Client: The target is tRNA-dihydrouridine synthase B from Bacteroidota, possibly just one domain of it.

Target sequence: MVGRASFGTPWIFREIKHYLETGEELPKEPFSWYLDVLKQQINQSVNRLDERRGILHSRRHLAATPLFKGIPDFKSTRIAMLRANTMDELFEIMDGIEEKFGLR

Starting antibody Fv, with the heavy chain (HC) and light chain (LC) each numbered sequentially: VH: QVQLVESGGGLVQPGGSLRLSCAASGFTLSLYNMSWVRQAPGKGLEWVSAISFYRGNTYYADSVKGRFTISRDNSKNTLYLQMNSLRAEDTAVYYCARVYRLEKGILYFAVWGQGTLVTVSS VL: QSALTQPASVSGSPGQSITISCTGTSSDIGGGYAVSWYQQHPGKAPKLMIYGDSKRASGVSNRFSGSKSGNTASLTISGLQAGDEADYYCSSEKDDNLTAVFGTGTKVEIK

A model of the two together, with the target as the first chain:
């Protein structure tokens, strides 16, 4: 069962599947790769529902994700993402994170 | 590593057509706004076209509107520029770029490809 | 679609400071749209130096600074070095539709 434990870590299913199929762990990916996976999840929710409901449903994943853990001075950016109401607003914030915080 | 690689440039006669490709790696292209920017030999940068990620809306410079079409193929993680009715003034290096937009009014290009040369000549 | 206006060239001595201007209209810079600056060495793709009028891109030296007043943006390069010799372009959003405009370009020469 991967219910609540998979919130904010959508890549975990790919990692589990790869390990079950090959017996090998996947190499770690750059920050931008994991951010893209979260964006795919959000996009899928918006396409399945609509923009408003898809973004609201995605907030639980954004709140739970460990991806941003340990980034100094991240609080205001986290709040901005959780308050975003449109795909453009949300993705513009997310796209700026790597550059804003000097992540590699 | 995030990377963009253009291809499909070459020599073409006036009135001809050419399709440029921009292969993206390290990110999911369909989740980002994307653009084409060109540079004629010895000249400056000129914005050509953009496609929005969410609804796929397309935008064009007046100089290419009606002749060029921006598109993408999500299964190939590739951006395209279909160029029809080519003219000598379309001769340029064509770059694809990932569009960044922090907020309304703040638009910039932080990730660029290496460019592909299109020469329109008899 | 008009280009943003830049001087054709600016020159300076090693260690000096230079400023490149970028002037637009009410439909771009003057409409409140932020300016970005790009450095381009011969045969290379442009590299982002400044965005949001004054924010340095990751890994860009603090010798590069940007500012804006009215319809005019400025890029200042202090402590000129040989590696700064390149073409520089400003850019701004035009309208709210992912449409951009570039400046005419400025060649920076080191004497």
């Amino acid at each position: 069962m991967v219910g609540r434990a998979s919130f904010g870590t959508p890549w975990i299913f790919r990692e589990i599947k790869h390990y079950l199929e090959t017996g090998e762990e996947l190499p770690k990916e750059p920050f931008s790769w994991y951010l893209d996976v979260l964006k795919q999840q959000i996009n899928q929710s918006v396409n399945r529902l609509d923009e408003r409901r898809g973004i609201l449903h995605s907030r639980r994943h954004l709140a739970a994700t460990p991806l941003f853990k340990g980034i100094p001075d991240f609080k205001s950016t986290r709040i901005a993402m959780l308050r975003a109401n449109t795909m453009d607003e949300l993705f513009e914030i997310m796209d700026g994170i790597e550059e804003k915080f000097g992540l590699r | 590593q995030v990377q963009l690689v253009e291809s499909g440039g070459g020599l073409v006669q006036p009135g001809g057509s050419l399709r440029l490709s921009c292969a993206a790696s390290g990110f999911t292209l369909s989740l980002y706004n994307m653009s084409w920017v060109r540079q004629a030999p010895g000249k400056g940068l000129e914005w050509v076209s953009a496609i929005s990620f969410y609804r796929g809306n397309t935008y064009y410079a007046d100089s290419v509107k009606g002749r060029f079409t921006i598109s993408r193929d999500n299964s190939k993680n590739t951006l395209y520029l279909q160029m029809n009715s080519l003219r000598a003034e379309d001769t340029a290096v064509y770059y694809c770029a990932r569009v960044y937009r922090l907020e309304k009014g703040i638009l910039y290009f932080a990730v660029w490809g290496q460019g592909t040369l299109v020469t329109v000549s008899s | 679609q008009s280009a943003l206006t830049q001087p054709a060239s600016v020159s300076g001595s090693p260690g000096q400071s230079i400023t490149i201007s970028c002037t637009g209209t009410s439909s771009d810079i003057g409409g409140g749209y932020a300016v970005s600056w790009y450095q381009q060495h011969p045969g290379k793709a442009p590299k982002l130096m400044i965005y949001g009028d004054s924010k340095r891109a990751s890994g860009v030296s603090n010798r590069f600074s940007g500012s804006k007043s009215g319809n005019t943006a400025s890029l200042t390069i202090s402590g000129l070095q040989a590696g700064d010799e390149a073409d520089y372009y400003c850019s701004s959003e035009k309208d709210d539709n992912l449409t951009a405009v570039f400046g005419t370009g400025t060649k920076v020469e080191i004497k």

Consultant: Every structure and change in binding described here is computed, not measured.

Client: What happens in the first round, with HC Leu31Thr and HC Glu103Asp?

Consultant: Predicted binding is reduced. HC Leu31, in CDR-H1, rests against the target's Lys39, Gln40, Asn43 and Phe91, with a backbone hydrogen bond to Lys39, while HC Glu103 in CDR-H3 only grazes target Glu92. The variant has no reliable pose. The smaller threonine may cover that patch poorly, but neither mutation is tested alone.

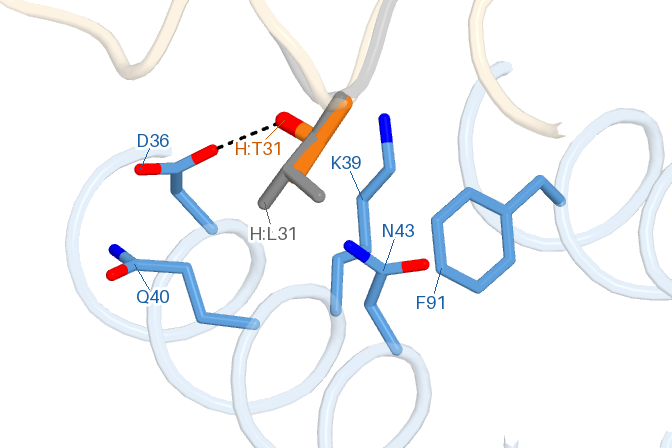
HC Leu31Thr beside target Asp36, Lys39, Gln40, Asn43 and Phe91, with the old side chain gray, the new one orange and target residues blue. These views use one predicted model apiece and draw its polar contacts as dashes; the description keeps to bonds found in a majority of the models.

Client: And LC Arg56Leu?

Consultant: Predicted binding is essentially unchanged. This CDR-L2 arginine has no lasting contact with the target, and leucine merely brushes target Glu99, so the position seems peripheral. The starting design stays.

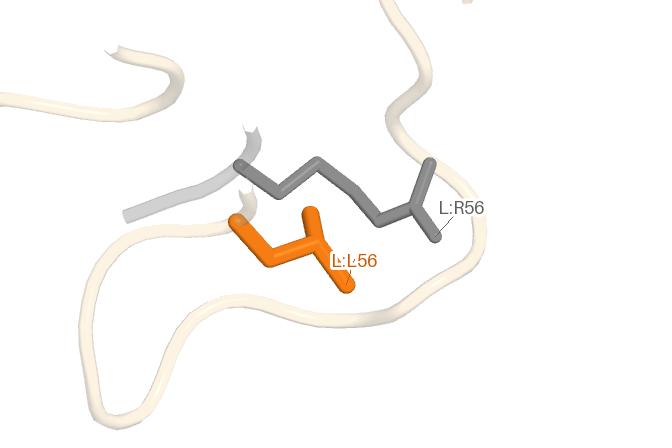
LC Arg56Leu, with no target residue near enough to draw.

Client: What about HC Thr28Ser, Phe53Tyr and Glu103Tyr together?

Consultant: The combination is computed to be unfavorable. HC Thr28 in CDR-H1 hydrogen-bonds to target Gln40 and, through its backbone, to Asp36. HC Phe53 in CDR-H2 lies against target Met87, Asp88 and Phe91. With these and the marginal HC Glu103 all changed, no dependable pose emerges, and the blame cannot be divided.

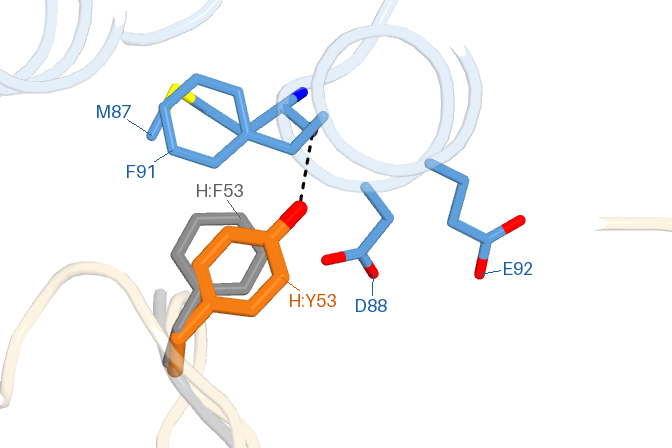
HC Phe53Tyr with target Met87, Asp88, Phe91 and Glu92.

Client: How do HC Tyr54Phe, Arg55Leu and Leu102Met fare?

Consultant: They are predicted to be harmful as a set. HC Tyr54 in CDR-H2 sits against target Val46, Glu51 and Met87. HC Arg55 just reaches target Glu51, and HC Leu102 skims target Glu92 and Gly96. Removing a hydroxyl and a positive charge near Glu51 could matter, but the variant's placement is too uncertain to tell.

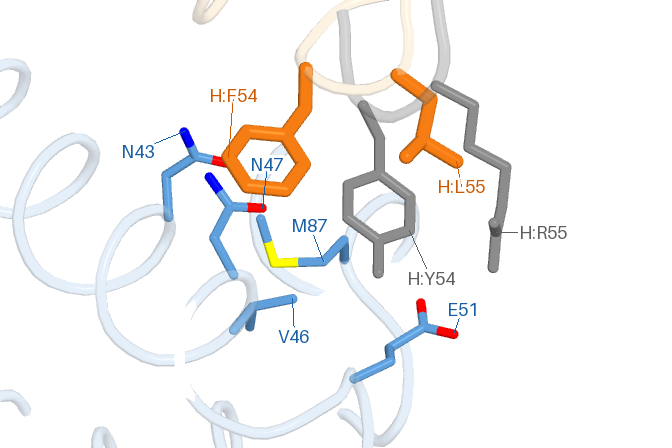
HC Tyr54Phe and Arg55Leu laid onto the earlier pose, near target Val46, Asn47, Glu51 and Met87.

Client: What does HC Arg101Asn do?

Consultant: It reduces predicted binding. In the starting design, this CDR-H3 arginine leans on target Glu92 and forms a salt bridge with it. Asparagine is shorter and neutral, so it cannot keep that charge pairing, which may be why no convincing pose appears.

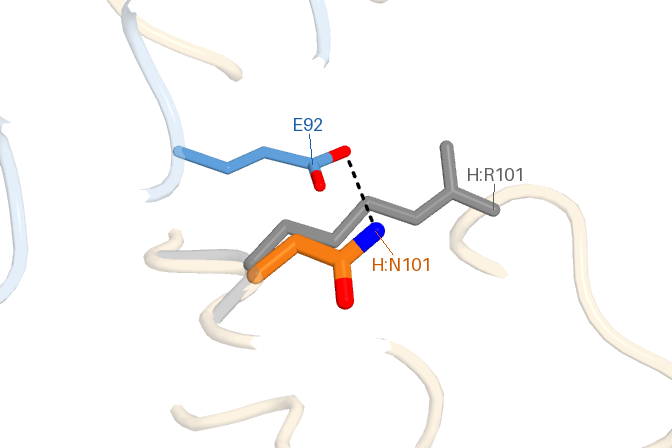
HC Arg101Asn with target Glu92.

Client: And HC Thr28His with HC Arg55Lys?

Consultant: Predicted binding is improved, and this becomes the best design so far. HC His28 keeps threonine's hydrogen bonds, adds another to target Asp36, and lays its ring against Asp36 and Gln40. HC Lys55 gives up arginine's faint contact with target Glu51. The contacts point to histidine, though the mutations arrive together. The salt bridge from HC Arg101 to target Glu92 disappears, so it is evidently dispensable here.

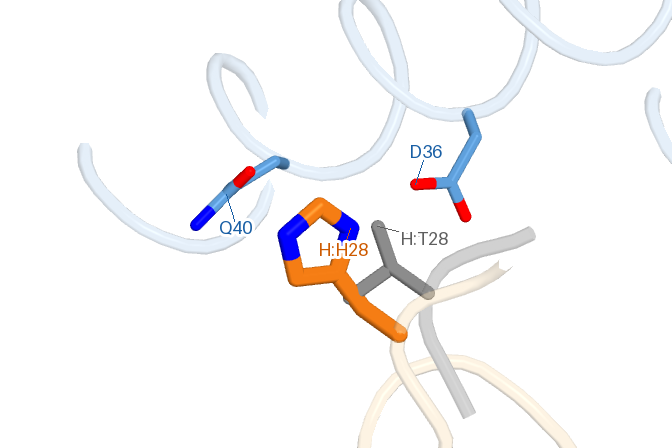
HC Thr28His with target Asp36 and Gln40.

Client: What about HC Phe53Tyr alone on that design?

Consultant: It is computed to be favorable and is carried forward. Tyrosine still lies against target Met87 and Asp88, now meets Glu51, and hydrogen-bonds to Glu51 and the Asp88 backbone. A hydroxyl plausibly suits this polar rim.

The pose shifts too. HC Tyr32 in CDR-H1 gains hydrogen bonds to target Lys39 and Asp95 and contact with Phe91, while HC His28 and Leu31 lose their backbone hydrogen bonds. The same mutation was part of an unfavorable set earlier, so its context matters.

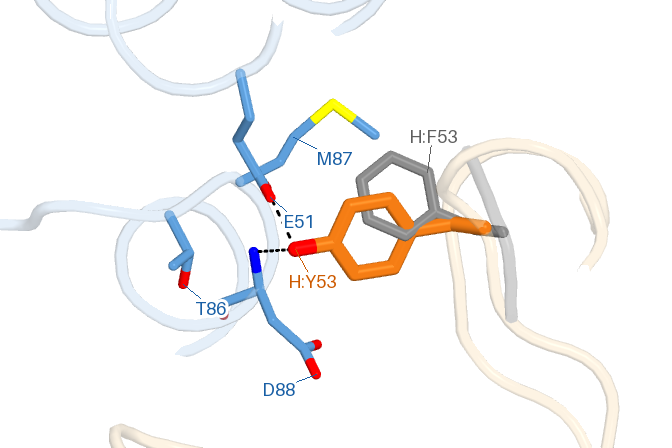
HC Phe53Tyr with target Glu51, Thr86, Met87 and Asp88, the old binder laid onto the new pose.

Client: What if HC Lys55Arg restores the original residue?

Consultant: Predicted binding is greatly reduced. HC Lys55 has no stable target contact to lose, yet the arginine variant has no trustworthy pose. The contacts don't explain this.

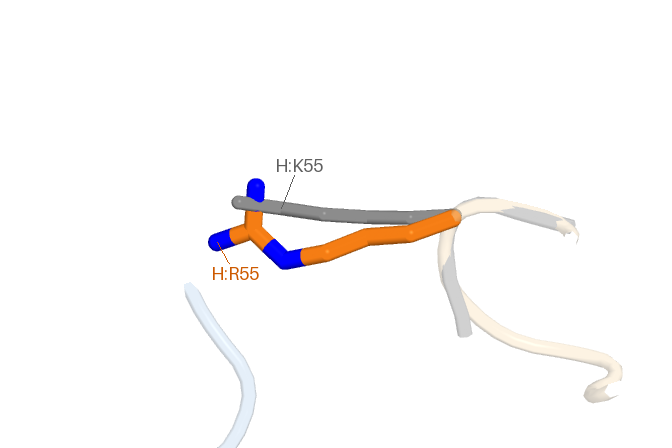
HC Lys55Arg laid onto the earlier pose, with no target residue near enough to draw.

Client: And the other reversal, HC His28Thr?

Consultant: That is predicted to be very harmful. HC His28 hydrogen-bonds to target Asp36 and Gln40 and rests on Gln40, whereas threonine yields no settled pose. This round isolates the histidine's value in the current design, which probably comes from a ring offering both reach and polar atoms.

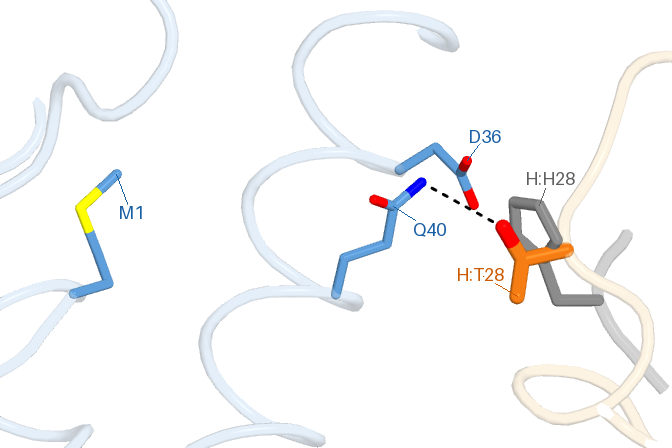
HC His28Thr with target Met1, Asp36 and Gln40.

Client: How about HC His28Ser with HC Leu102Ile?

Consultant: The pair is computed to be strongly unfavorable. Serine hardly reaches target Asp36, giving up histidine's hydrogen bonds. HC Leu102 lies against target Glu89 and Glu92, but isoleucine meets Gly96 instead. The pose shifts, and despite new contacts from HC Leu31 and Tyr53, HC Tyr32 loses its hold on target Lys39, Phe91 and Asp95. That fits a need for histidine, although isoleucine may contribute.

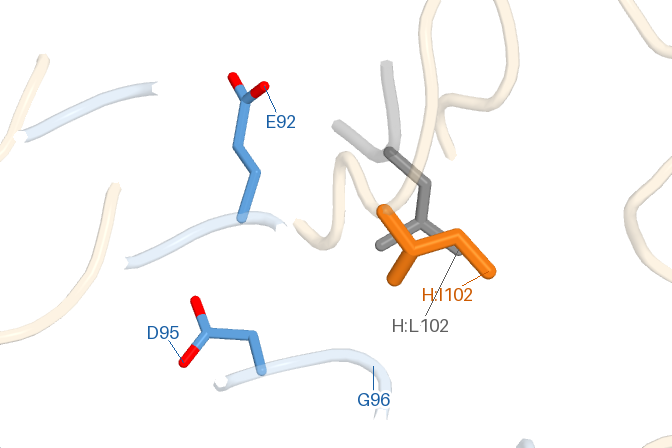
HC Leu102Ile with target Glu92, Asp95 and Gly96, the old binder laid onto the new pose.

Client: What comes of HC His28Thr, Val99His and Glu103Ser?

Consultant: Predicted binding is sharply reduced, with no credible pose. HC Val99 in CDR-H3 only grazes target Asp88. HC Glu103 now touches target Glu89 and hydrogen-bonds to it through its own backbone, despite their like charges. Since HC His28Thr is very harmful alone in the predictions, we learn little about its companions.

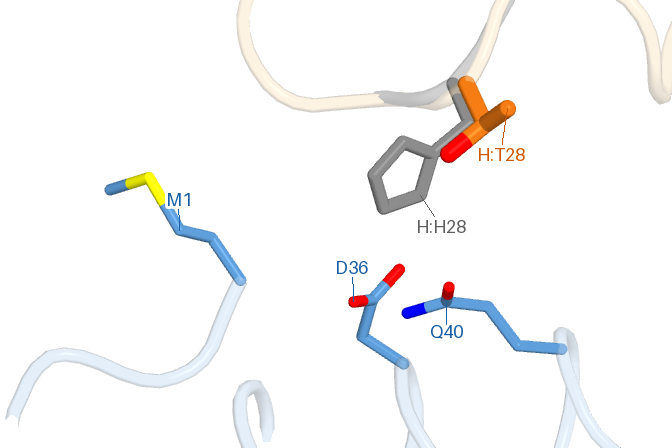
HC His28Thr laid onto the earlier pose, with target Met1, Asp36 and Gln40.

Client: And HC Tyr100Lys with LC Ser58Tyr?

Consultant: Together they are predicted to be very harmful. HC Tyr100 in CDR-H3 rests on target Glu92 and hydrogen-bonds to Asp95, and lysine forms salt bridges with both. LC Tyr58 in CDR-L2 keeps serine's hydrogen bond to target Glu99 and adds packing. CDR-H2 also gains hydrogen bonds.

However, HC Arg98 loses its salt bridge to target Asp95, HC Tyr32 its packing there, and HC Glu103 its backbone bond to target Glu89. The new contacts may come at the expense of a better network.

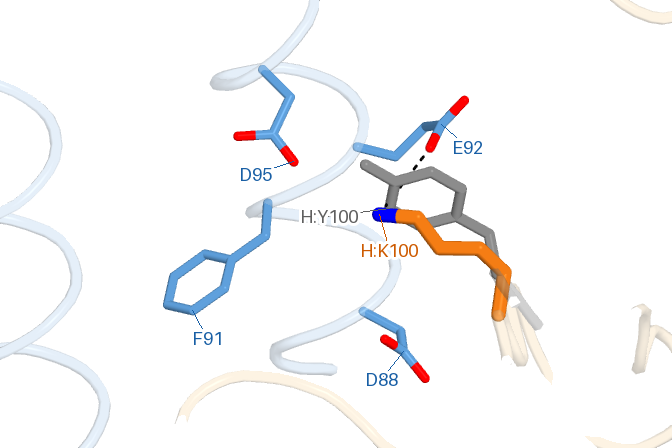
HC Tyr100Lys with target Asp88, Phe91, Glu92 and Asp95.

Client: What about HC Tyr32Lys and HC Tyr53Arg?

Consultant: They are computed to be highly unfavorable, leaving no reliable pose. HC Tyr32 links target Lys39, Phe91 and Asp95, while HC Tyr53 links target Glu51, Met87 and Asp88. Positive side chains might seem suited to those acids, but they probably cannot replace the rings' packing.

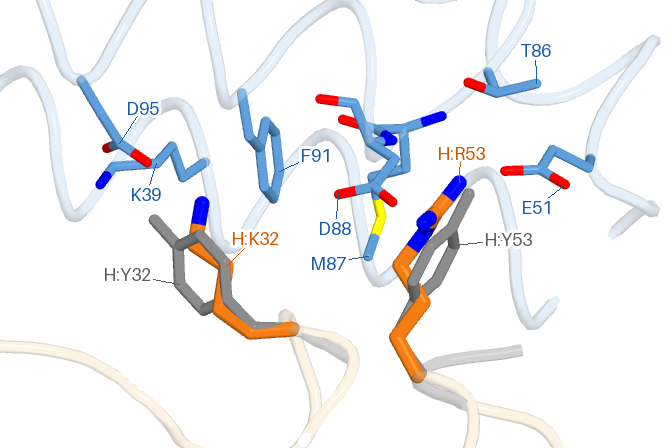
HC Tyr32Lys and Tyr53Arg laid onto the earlier pose, with target Lys39, Glu51, Met87, Asp88, Phe91 and Asp95.

Client: And HC Tyr53Glu?

Consultant: Predicted binding is much reduced, and the pose becomes uncertain. Glutamate removes the ring lying against target Met87 and would put a negative charge near target Glu51 and Asp88, where repulsion is likely.

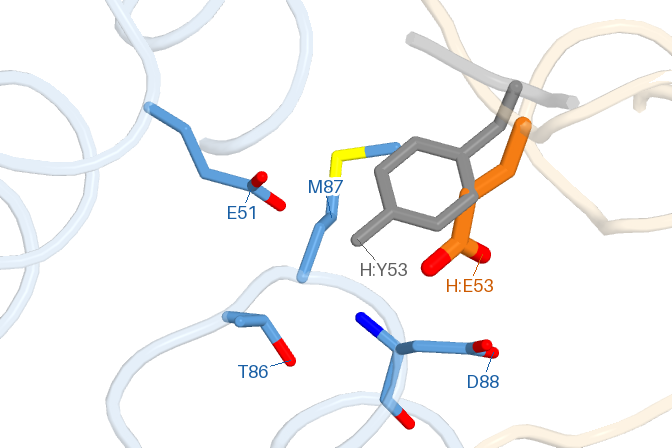
HC Tyr53Glu laid onto the earlier pose, with target Glu51, Thr86, Met87 and Asp88.

Client: How does HC Tyr32His do with HC Tyr54Lys?

Consultant: The predicted effect is severely harmful. The antibody adopts a different pose, with HC His32 hydrogen-bonding to target Asp36 in place of tyrosine's Lys39 and Asp95. HC Lys54 trades tyrosine's packing against target Val46 and Glu51 for salt bridges to Glu51 and Asp88. Again, charge pairs appear not to compensate for lost tyrosine contacts.

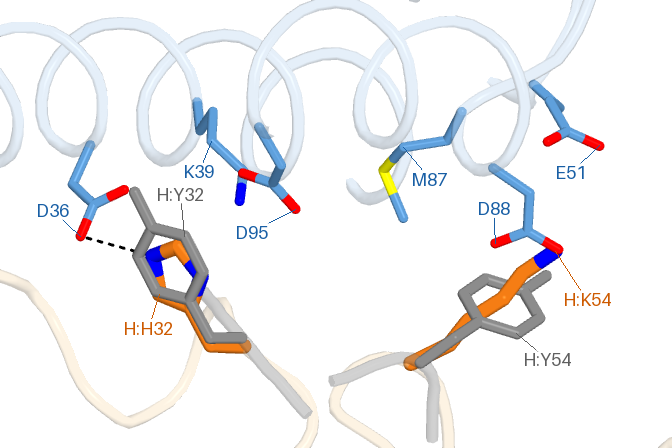
HC Tyr32His and Tyr54Lys with target Asp36, Lys39, Glu51, Asp88 and Asp95, the old binder laid onto the new pose.

Client: What about HC Tyr53His?

Consultant: It is computed to be strongly unfavorable. Histidine sits against target Asp88 and Phe91, without tyrosine's hydrogen bonds to Glu51 and the Asp88 backbone. The pose shifts, restoring the backbone bonds of HC His28 and Leu31 but undoing what HC Tyr32 had gained. This resembles the arrangement with phenylalanine, suggesting that tyrosine's far-reaching hydroxyl helps set the pose.

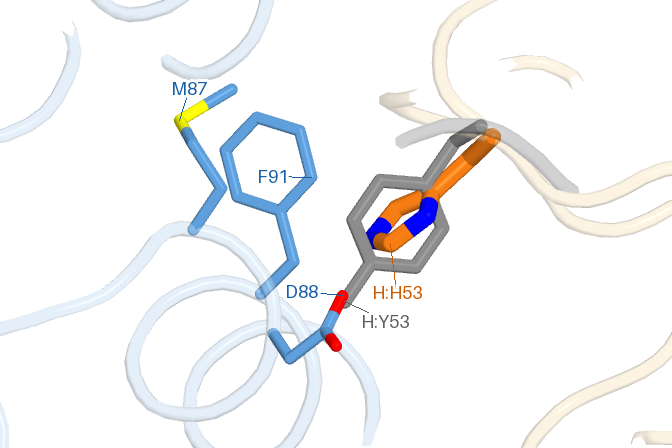
HC Tyr53His with target Met87, Asp88 and Phe91, the old binder laid onto the new pose.

Client: And HC Tyr32His with HC Glu103Leu?

Consultant: Predicted binding is heavily reduced, and no clear pose emerges. Leucine removes the like charge beside target Glu89, but histidine may be too short to span target Lys39, Phe91 and Asp95 as tyrosine does. Their separate effects are unknown.

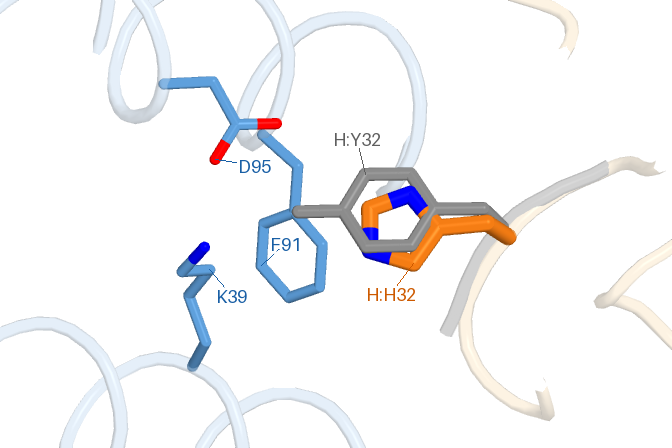
HC Tyr32His laid onto the earlier pose, with target Lys39, Phe91 and Asp95.

Client: What happens with HC Ser30Ile, HC Lys55Arg and LC Glu93Gln?

Consultant: The set is predicted to be helpful and is kept. HC Arg55 hydrogen-bonds to the backbone of target Leu49, where lysine had no lasting contact. HC Tyr54 gains a bond to the target's Glu51 backbone, while HC His28 loses its bond to target Gln40.

HC position 30 in CDR-H1 and LC position 93 in CDR-L3 make no steady target contact before or after. Yet HC Lys55Arg alone was computed to be very unfavorable, so one or both may act indirectly. The contacts don't show how.

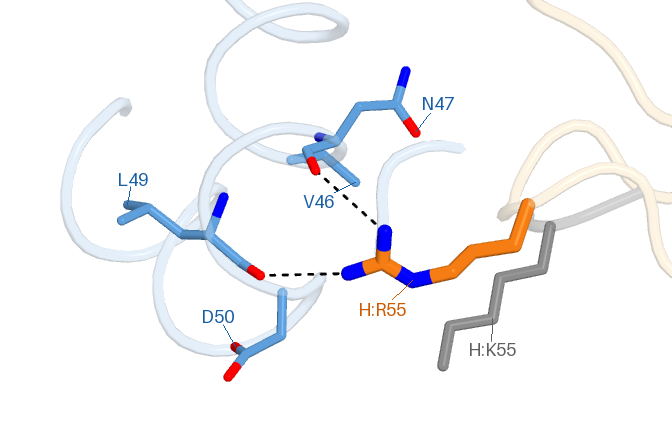
HC Lys55Arg with target Val46, Asn47, Leu49 and Asp50.

Client: Which design is best overall?

Consultant: That one, carrying HC Thr28His, Ser30Ile and Phe53Tyr plus LC Glu93Gln, with HC Arg55 back as it began. Its predicted binding is greatly improved over the start, though the modelled interface is only moderately certain.

Final sequence: VH: QVQLVESGGGLVQPGGSLRLSCAASGFHLILYNMSWVRQAPGKGLEWVSAISYYRGNTYYADSVKGRFTISRDNSKNTLYLQMNSLRAEDTAVYYCARVYRLEKGILYFAVWGQGTLVTVSS VL: QSALTQPASVSGSPGQSITISCTGTSSDIGGGYAVSWYQQHPGKAPKLMIYGDSKRASGVSNRFSGSKSGNTASLTISGLQAGDEADYYCSSQKDDNLTAVFGTGTKVEIK

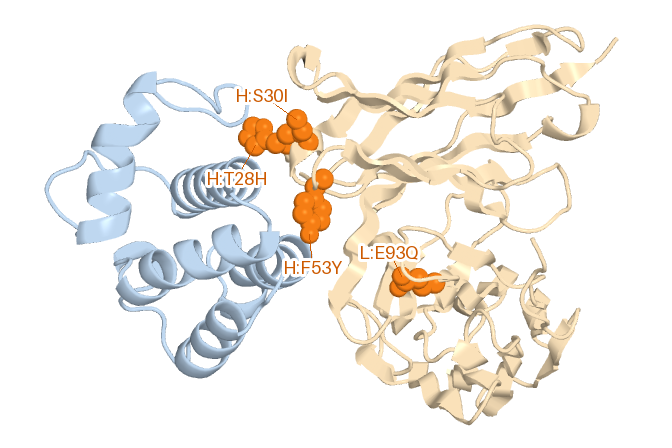
The final complex, with the target pale blue, the binder pale orange and side chains that differ from the start as orange spheres.

Client: So what does this target want from a binder?

Consultant: The predictions favor polar rings on this largely acidic, helical surface. The clearest cases are histidine at HC 28, against target Asp36 and Gln40, and tyrosine at HC 53, reaching target Glu51, Met87 and Asp88. With less direct evidence, they favor keeping HC Tyr32 across target Lys39, Phe91 and Asp95, HC Tyr54 by target Val46 and Glu51, and the nonpolar HC Leu31 against target Phe91.

In CDR-H3, the model pairs HC Arg98 and Tyr100 with target Asp95 and sets HC Leu102 against target Glu89 and Glu92. Arginine is preferred to asparagine at HC 101, at least in the starting design. The light chain contributes little beyond LC Ser58 meeting target Glu99.

The predictions argue against small side chains at HC 28, an acid or shorter ring at HC 53, and trading interface tyrosines for lysine or arginine just to pair charges. They favor arginine at HC 55 over lysine only in the company of HC Ile30 and LC Gln93, so those are best kept together.